A loop is an awkward thing to bind: its backbone amides and carbonyls need hydrogen-bond partners, while the greasy side chains between them need cover from water. The target here, a DNA-packaging protein from an unclassified Caudoviricetes virus, offers such a site, with leucines, threonines and an arginine interspersed along one loop and a second short loop nearby. The structures are predictions, and every verdict on binding is computed from them rather than measured.

Target sequence: MALINVAKTALRLTTNALDDELKDEIDACLMRLHLAGAEGADEDPLVKDAVRAYVRWQHDFCGRGEEWKTCFADIRDAMGLSDDYREVPASGGTGGACCDL

Starting binder, an 88-residue miniprotein: MEKYKVVIRDVEDGKSERIEFIREAESIRDLAESLIEEILKENPDLEYPGGPYEDEYGDMYYFELKDASQENGQSDKRVIITWIYKLN

The main loop runs from target R12 to L18, flanked by helical L11 and E21, and the second comprises target F61, C62 and G63. The binder meets them mostly with side chains from its β-strands. Each step edits the incumbent, the best binder so far.

Step 1 combines Y62W and E64A on strand 4. Binder Y62 rests against target R12 and L13 and hydrogen-bonds to the T14 backbone, while binder E64 lies along target T14 and T15, bonding to both backbones and the T14 side chain. In our computational screen, the pair is predicted to weaken binding greatly. No reliable complex emerges. Losing the tyrosine hydroxyl and the carboxylate may leave the loop short of polar partners, but neither edit can be blamed alone.

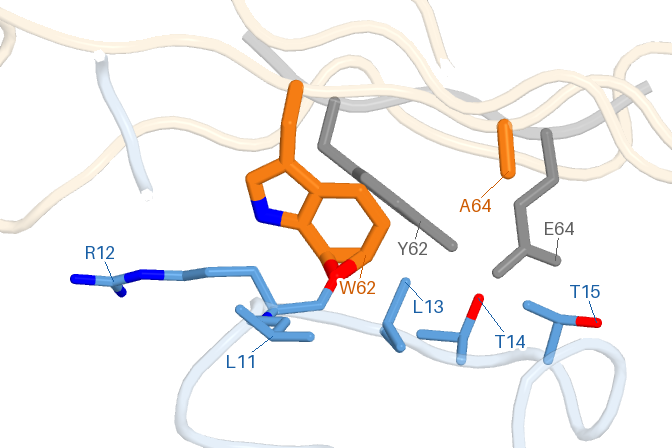
Y62W and E64A beside target L11 to T15, with old side chains in gray, new ones in orange and target residues in blue. Dashes in these pictures mark polar contacts in a single prediction; a bond that most other predictions lack is treated as absent in the text.

Step 2 makes E64D and Q70E, shortening the acid that lies along target T14 and T15 and changing a loop residue with no stable target contact. The variant's predicted grip is tighter than before, and it becomes the incumbent. Binder D64 keeps only a hydrogen bond to target T14, and E70 stays clear of the target. Binder M60 shifts from target C62 to F61, and binder Y62 leaves target L13. The shorter acid may fit better, though this step cannot divide the credit.

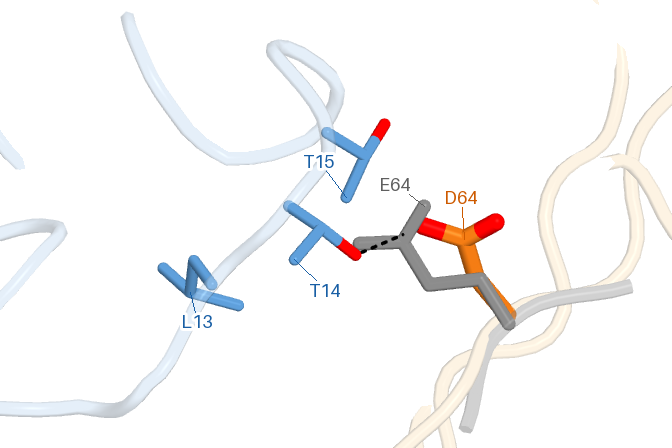
E64D beside target L13, T14 and T15.

Step 3, P52T, replaces a strand 3 proline that has no lasting contact with the target. For predicted binding, the edit is beneficial, and it is carried forward. The threonine makes no steady contact either, but binder Y53 moves from target T14 to R12, binder M60 returns from target F61 to C62, and binder Y62 regains target L13. Proline lacks an amide hydrogen and restricts the backbone, whereas threonine suits strands, so the gain may come from better-positioned neighbors.

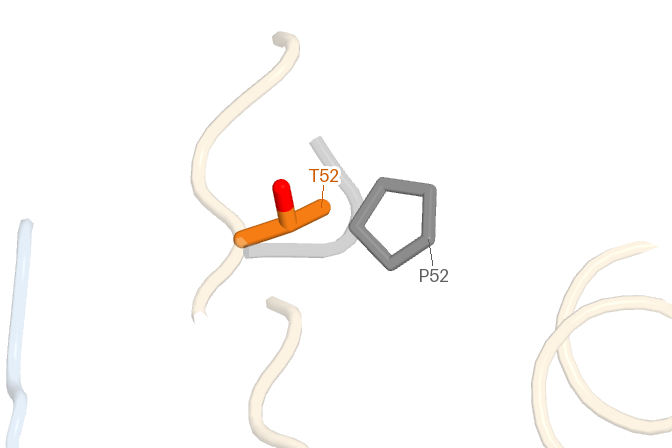
P52T, with no target residue close enough to draw.

Step 4 pairs T52D, at that same position, with W83K on strand 5. Binder W83 covers target L13 and hydrogen-bonds to the L11 backbone. Our model suggests that the pair severely hinders recognition of the target, and it finds no trustworthy arrangement. A charged, flexible lysine is probably a poor substitute for an indole, though aspartate, which disfavors strands, may contribute.

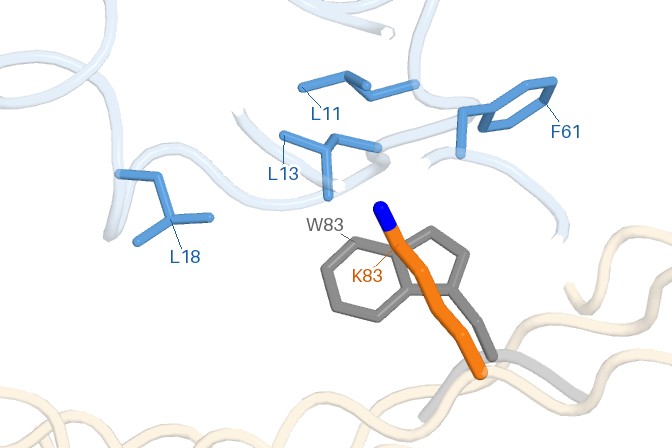
W83K beside target L11, L13, L18 and F61.

Step 5 is D64E alone, restoring the longer acid where aspartate bonds to target T14. As a result, predicted affinity falls sharply. Glutamate recovers its original contacts with target T14 and T15, and binder R9 touches target L18. However, binder K66 loses the hydrogen bond it makes to the target T14 backbone in the incumbent, and binder V79 loses target T15. The longer side chain may displace its neighbors' interactions. This isolates a preference for aspartate in the incumbent, even though glutamate itself touches more of the target.

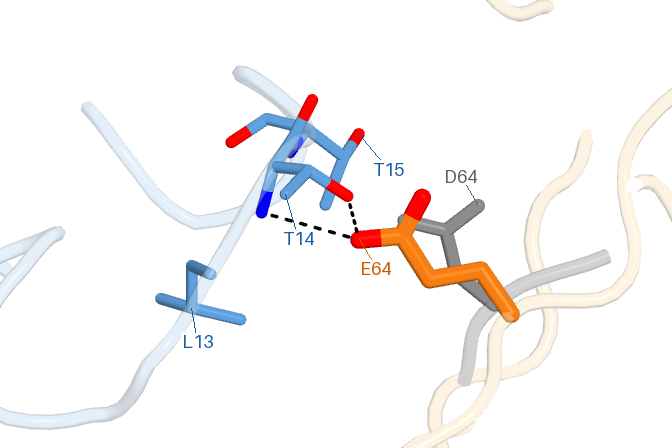
D64E beside target L13, T14 and T15.

Step 6, D45E, lengthens a binder loop acid that does not engage the target. The edit is predicted to leave binding essentially unchanged. Glutamate also stays out of the interface and keeps the same charge, so the incumbent stands.

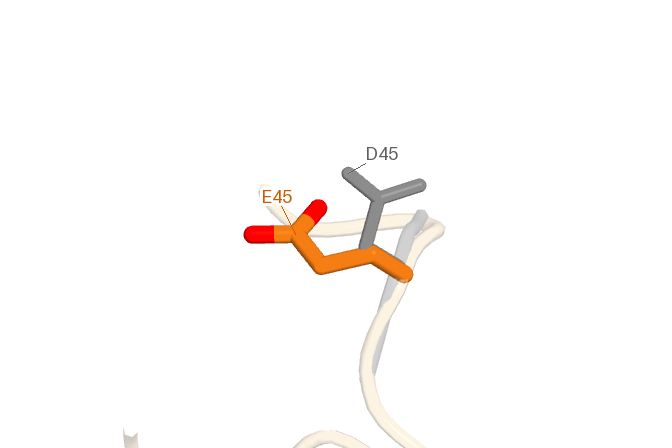
D45E, with no target residue within drawing range.

Step 7 makes S75N at another loop position without steady target contact. The variant's modelled grip is no tighter or looser to speak of. Asparagine finds no partner on the target, and the edit is not kept.

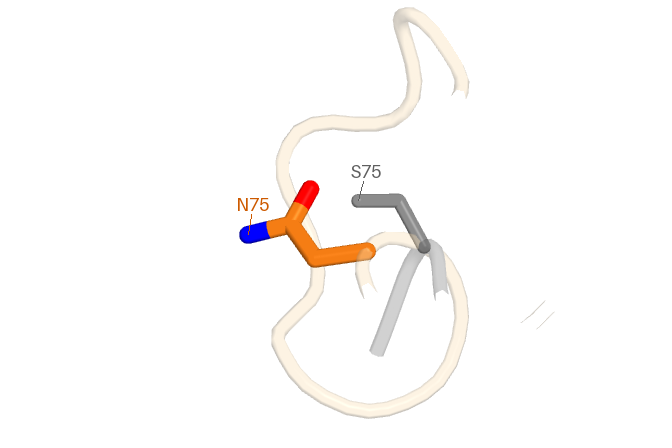
S75N, with no target residue near enough to show.

Step 8 combines M60Y and W83F. Binder M60 spans target R12 and C62, and binder W83 meets target L11 and L13. For predicted binding, the pair is strongly detrimental, with no dependable complex to inspect. Phenylalanine cannot donate the indole's hydrogen bond, and tyrosine may be too bulky for the methionine's space. Both replacements of W83 fare badly, but each comes with a second edit.

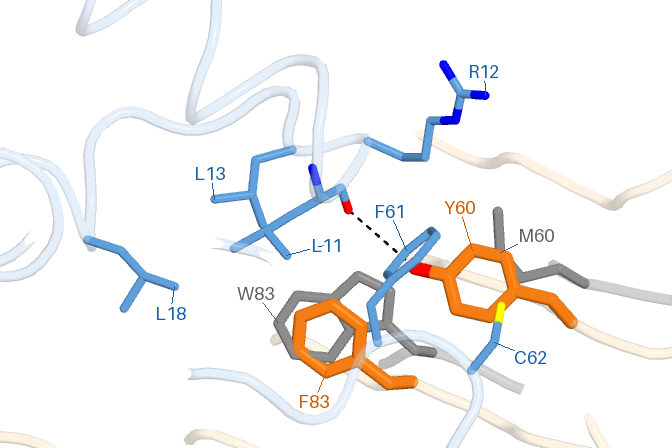
M60Y and W83F among target L11, R12, L13, L18, F61 and C62.

Step 9, G50Y, changes a binder loop glycine that makes no regular target contact. Our model suggests that the edit hinders recognition. Tyrosine gains no contact, so the interface offers no explanation; perhaps the loop needs glycine's backbone freedom.

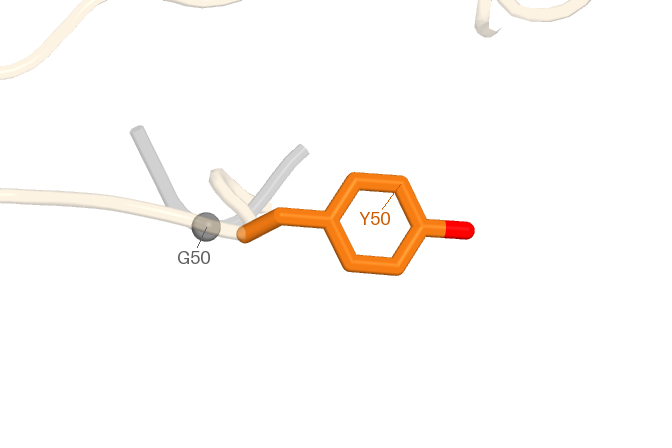
G50Y, with no target residue close enough to appear.

Step 10 makes Y53M, replacing the binder ring that lies against target R12. Computed affinity drops steeply. Methionine only grazes target T14, and binder K66 loses its backbone hydrogen bond. An aromatic face can offer arginine stacking and cation–π attraction, which methionine probably cannot replace.

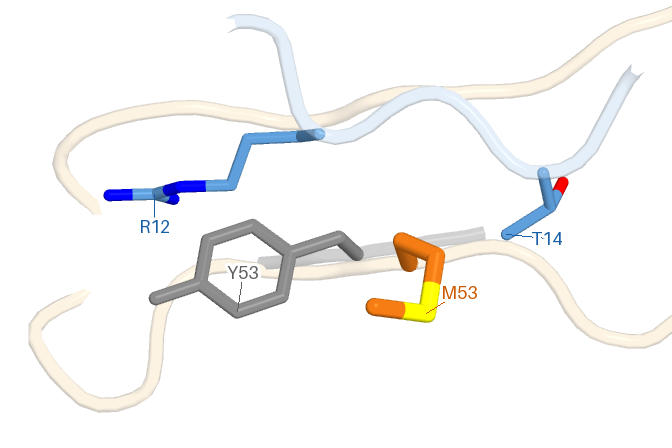
Y53M beside target R12 and T14.

Step 11 introduces M60P and D76P. Binder M60 touches target R12 and C62, while D76 only brushes target T15 and N16. In the screen, the pair is predicted to weaken binding. Binder P60 contacts target R12, F61 and C62, and binder D59 gains a salt bridge to target R12. But P76 loses touch with the target, binder K66 loses its bond, and binder Y85 no longer rests against target G63. Either proline could be distorting the binder's backbone.

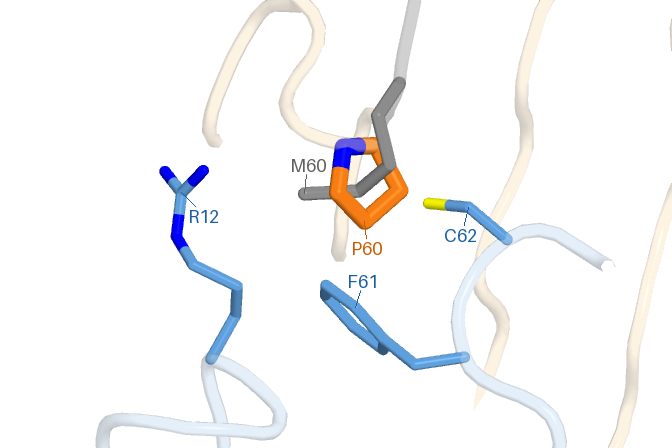
M60P beside target R12, F61 and C62.

Step 12 joins D64E, at the contact with target T14, to S75N outside the interface. The predicted grip is far looser than before. Glutamate again lies along target T14 and T15, while binder K66 and V79 lose the same contacts as in step 5. Since S75N is neutral alone, D64E is the likely cause.

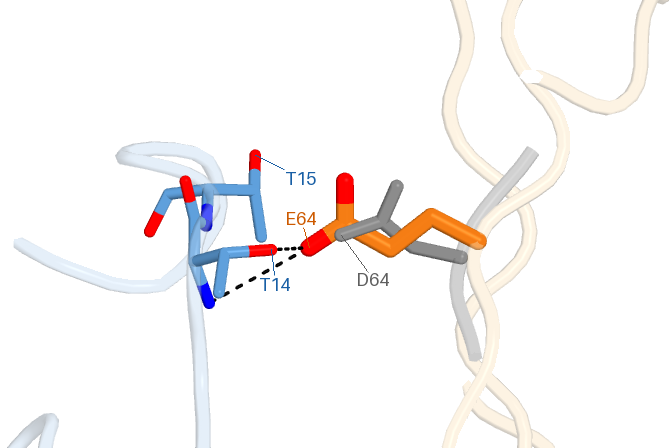
D64E beside target T14 and T15.

Step 13 pairs D64E with E17R, changing the partner of target T14 and reversing a strand 2 charge that has no steady target contact. For modelled binding, the combination is detrimental. Binder E64 touches target T14 and T15 without its backbone bonds, binder K66 again loses its bond, and R17 finds no target partner. The contacts do not clearly explain why the loss is milder than with D64E alone.

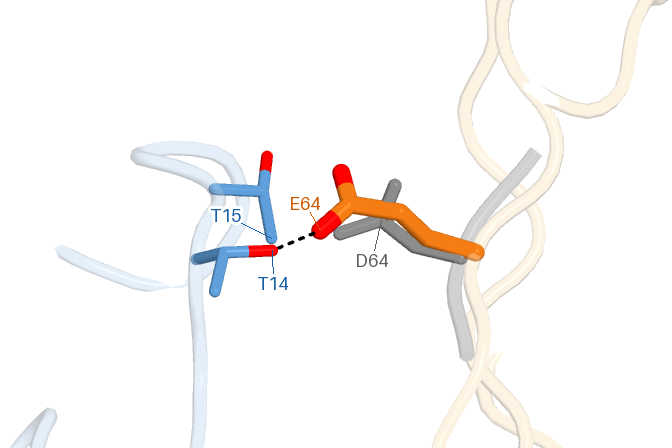
D64E next to target T14 and T15.

Step 14 combines D64E with Y62V, so it alters both the acid at target T14 and the ring that meets target R12, L13 and the T14 backbone. Our model suggests that the pair does not appreciably affect recognition, and the incumbent stays. Binder V62 touches only target R12, E64 resumes its broad contacts, binder M60 leaves target R12, and the K66 bond is lost. Meanwhile, binder R9 and V11 reach target L18, and binder T52 bonds to the target R12 backbone. Valine apparently offsets the glutamate's penalty, perhaps by letting the loop settle differently. Neither Y62 nor the K66 bond is therefore indispensable in the model.

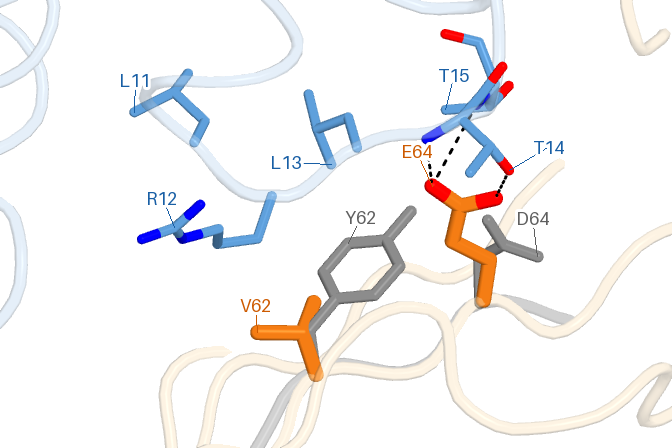
D64E and Y62V beside target L11 to T15.

Step 15 makes D64E, again at target T14, with Q74E in a loop position that does not engage the target. Predicted affinity decreases. Binder E64 makes its familiar contacts, and E74 makes none that last. Binder E54 and E56 form salt bridges with target R12, while binder Y53 and M60 leave that arginine and the K66 bond disappears. Exposed salt bridges compete with water and may not repay these losses.

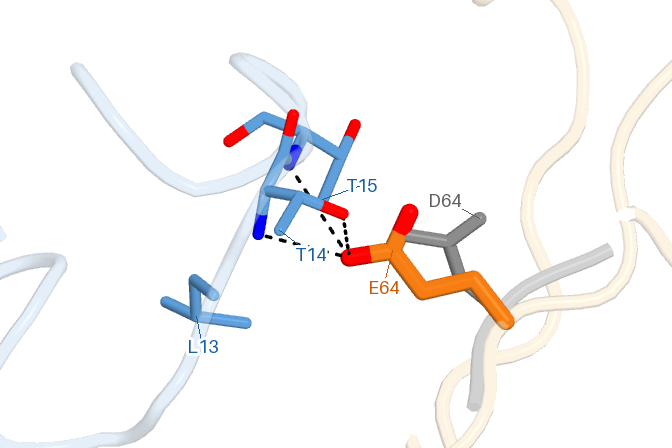
D64E alongside target L13, T14 and T15.

Step 16, Y85F, removes the hydroxyl from a binder ring that covers target C62 and G63 and bonds to the G63 backbone. The edit is predicted to weaken binding substantially. The ring now meets target F61 and C62, the hydrogen bond is gone, and binder M60 loses target C62, although binder K5 gains a salt bridge to target D60. The hydroxyl probably holds this edge of the interface in register.

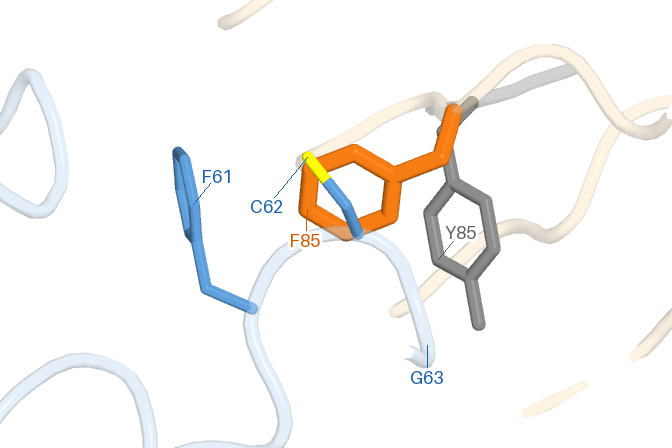
Y85F beside target F61, C62 and G63.

Step 17, D76E, lengthens the binder acid that skims target T15 and N16. The computed grip is about as tight as before, so the edit is not adopted. Glutamate touches and hydrogen-bonds to target T15 and reaches the backbones of N16 and A17. The cost of ordering and desolvating a flexible side chain may cancel those gains.

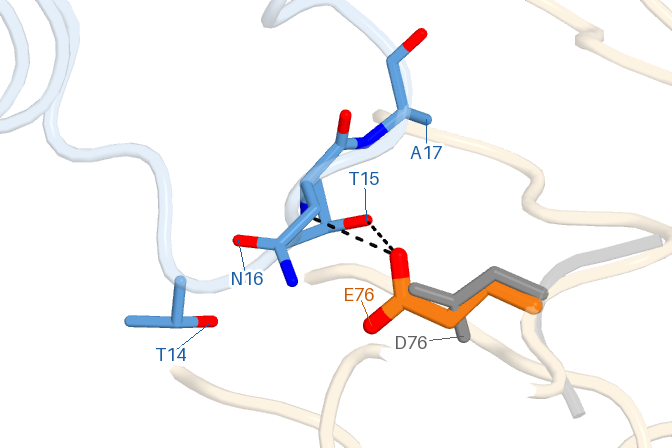
D76E beside target T14, T15, N16 and A17.

The best design overall is the incumbent from step 3, carrying P52T, E64D and Q70E. Its interface is modelled with confidence, and it is predicted to bind far better than the start.

Final binder: MEKYKVVIRDVEDGKSERIEFIREAESIRDLAESLIEEILKENPDLEYPGGTYEDEYGDMYYFDLKDASEENGQSDKRVIITWIYKLN

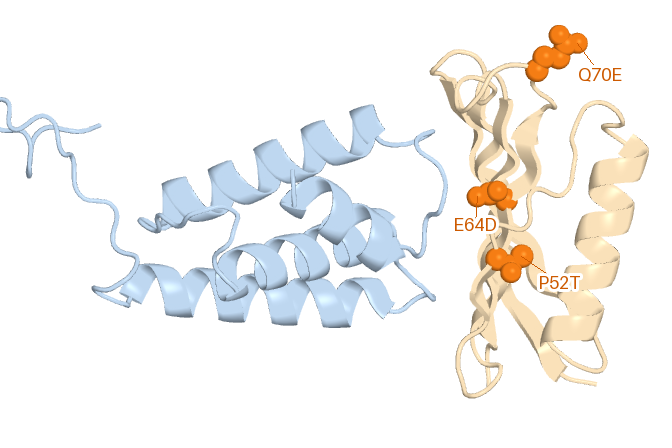
The final complex, with the target in pale blue, the binder in pale orange and side chains that differ from the start as orange spheres.

The predictions favor a binder that combines nonpolar cover with well-placed hydrogen bonds to the target's backbone. Single edits give the clearest support to tyrosine at binder 53 against target R12, tyrosine with its hydroxyl at 85 for target G63, and threonine over proline at 52. With Y62 present, they favor the short aspartate at binder 64 for target T14, which seems to let binder K66 reach the same residue.

Binder W83, at target L11 and L13, and M60, between target R12 and C62, look worth keeping, though both are tested only in paired edits. Binder V11, V79 and I81 provide nonpolar cover across target L13, T15, A17 and L18, and binder R9 pairs with target E21, but none of these is varied. The predictions discourage lengthening binder 64 on its own, giving up the ring at 53 or the hydroxyl at 85, and putting tyrosine in place of G50. Extra salt bridges to target R12 and extra hydrogen bonds from binder 76 bring no predicted gain in the variants tried.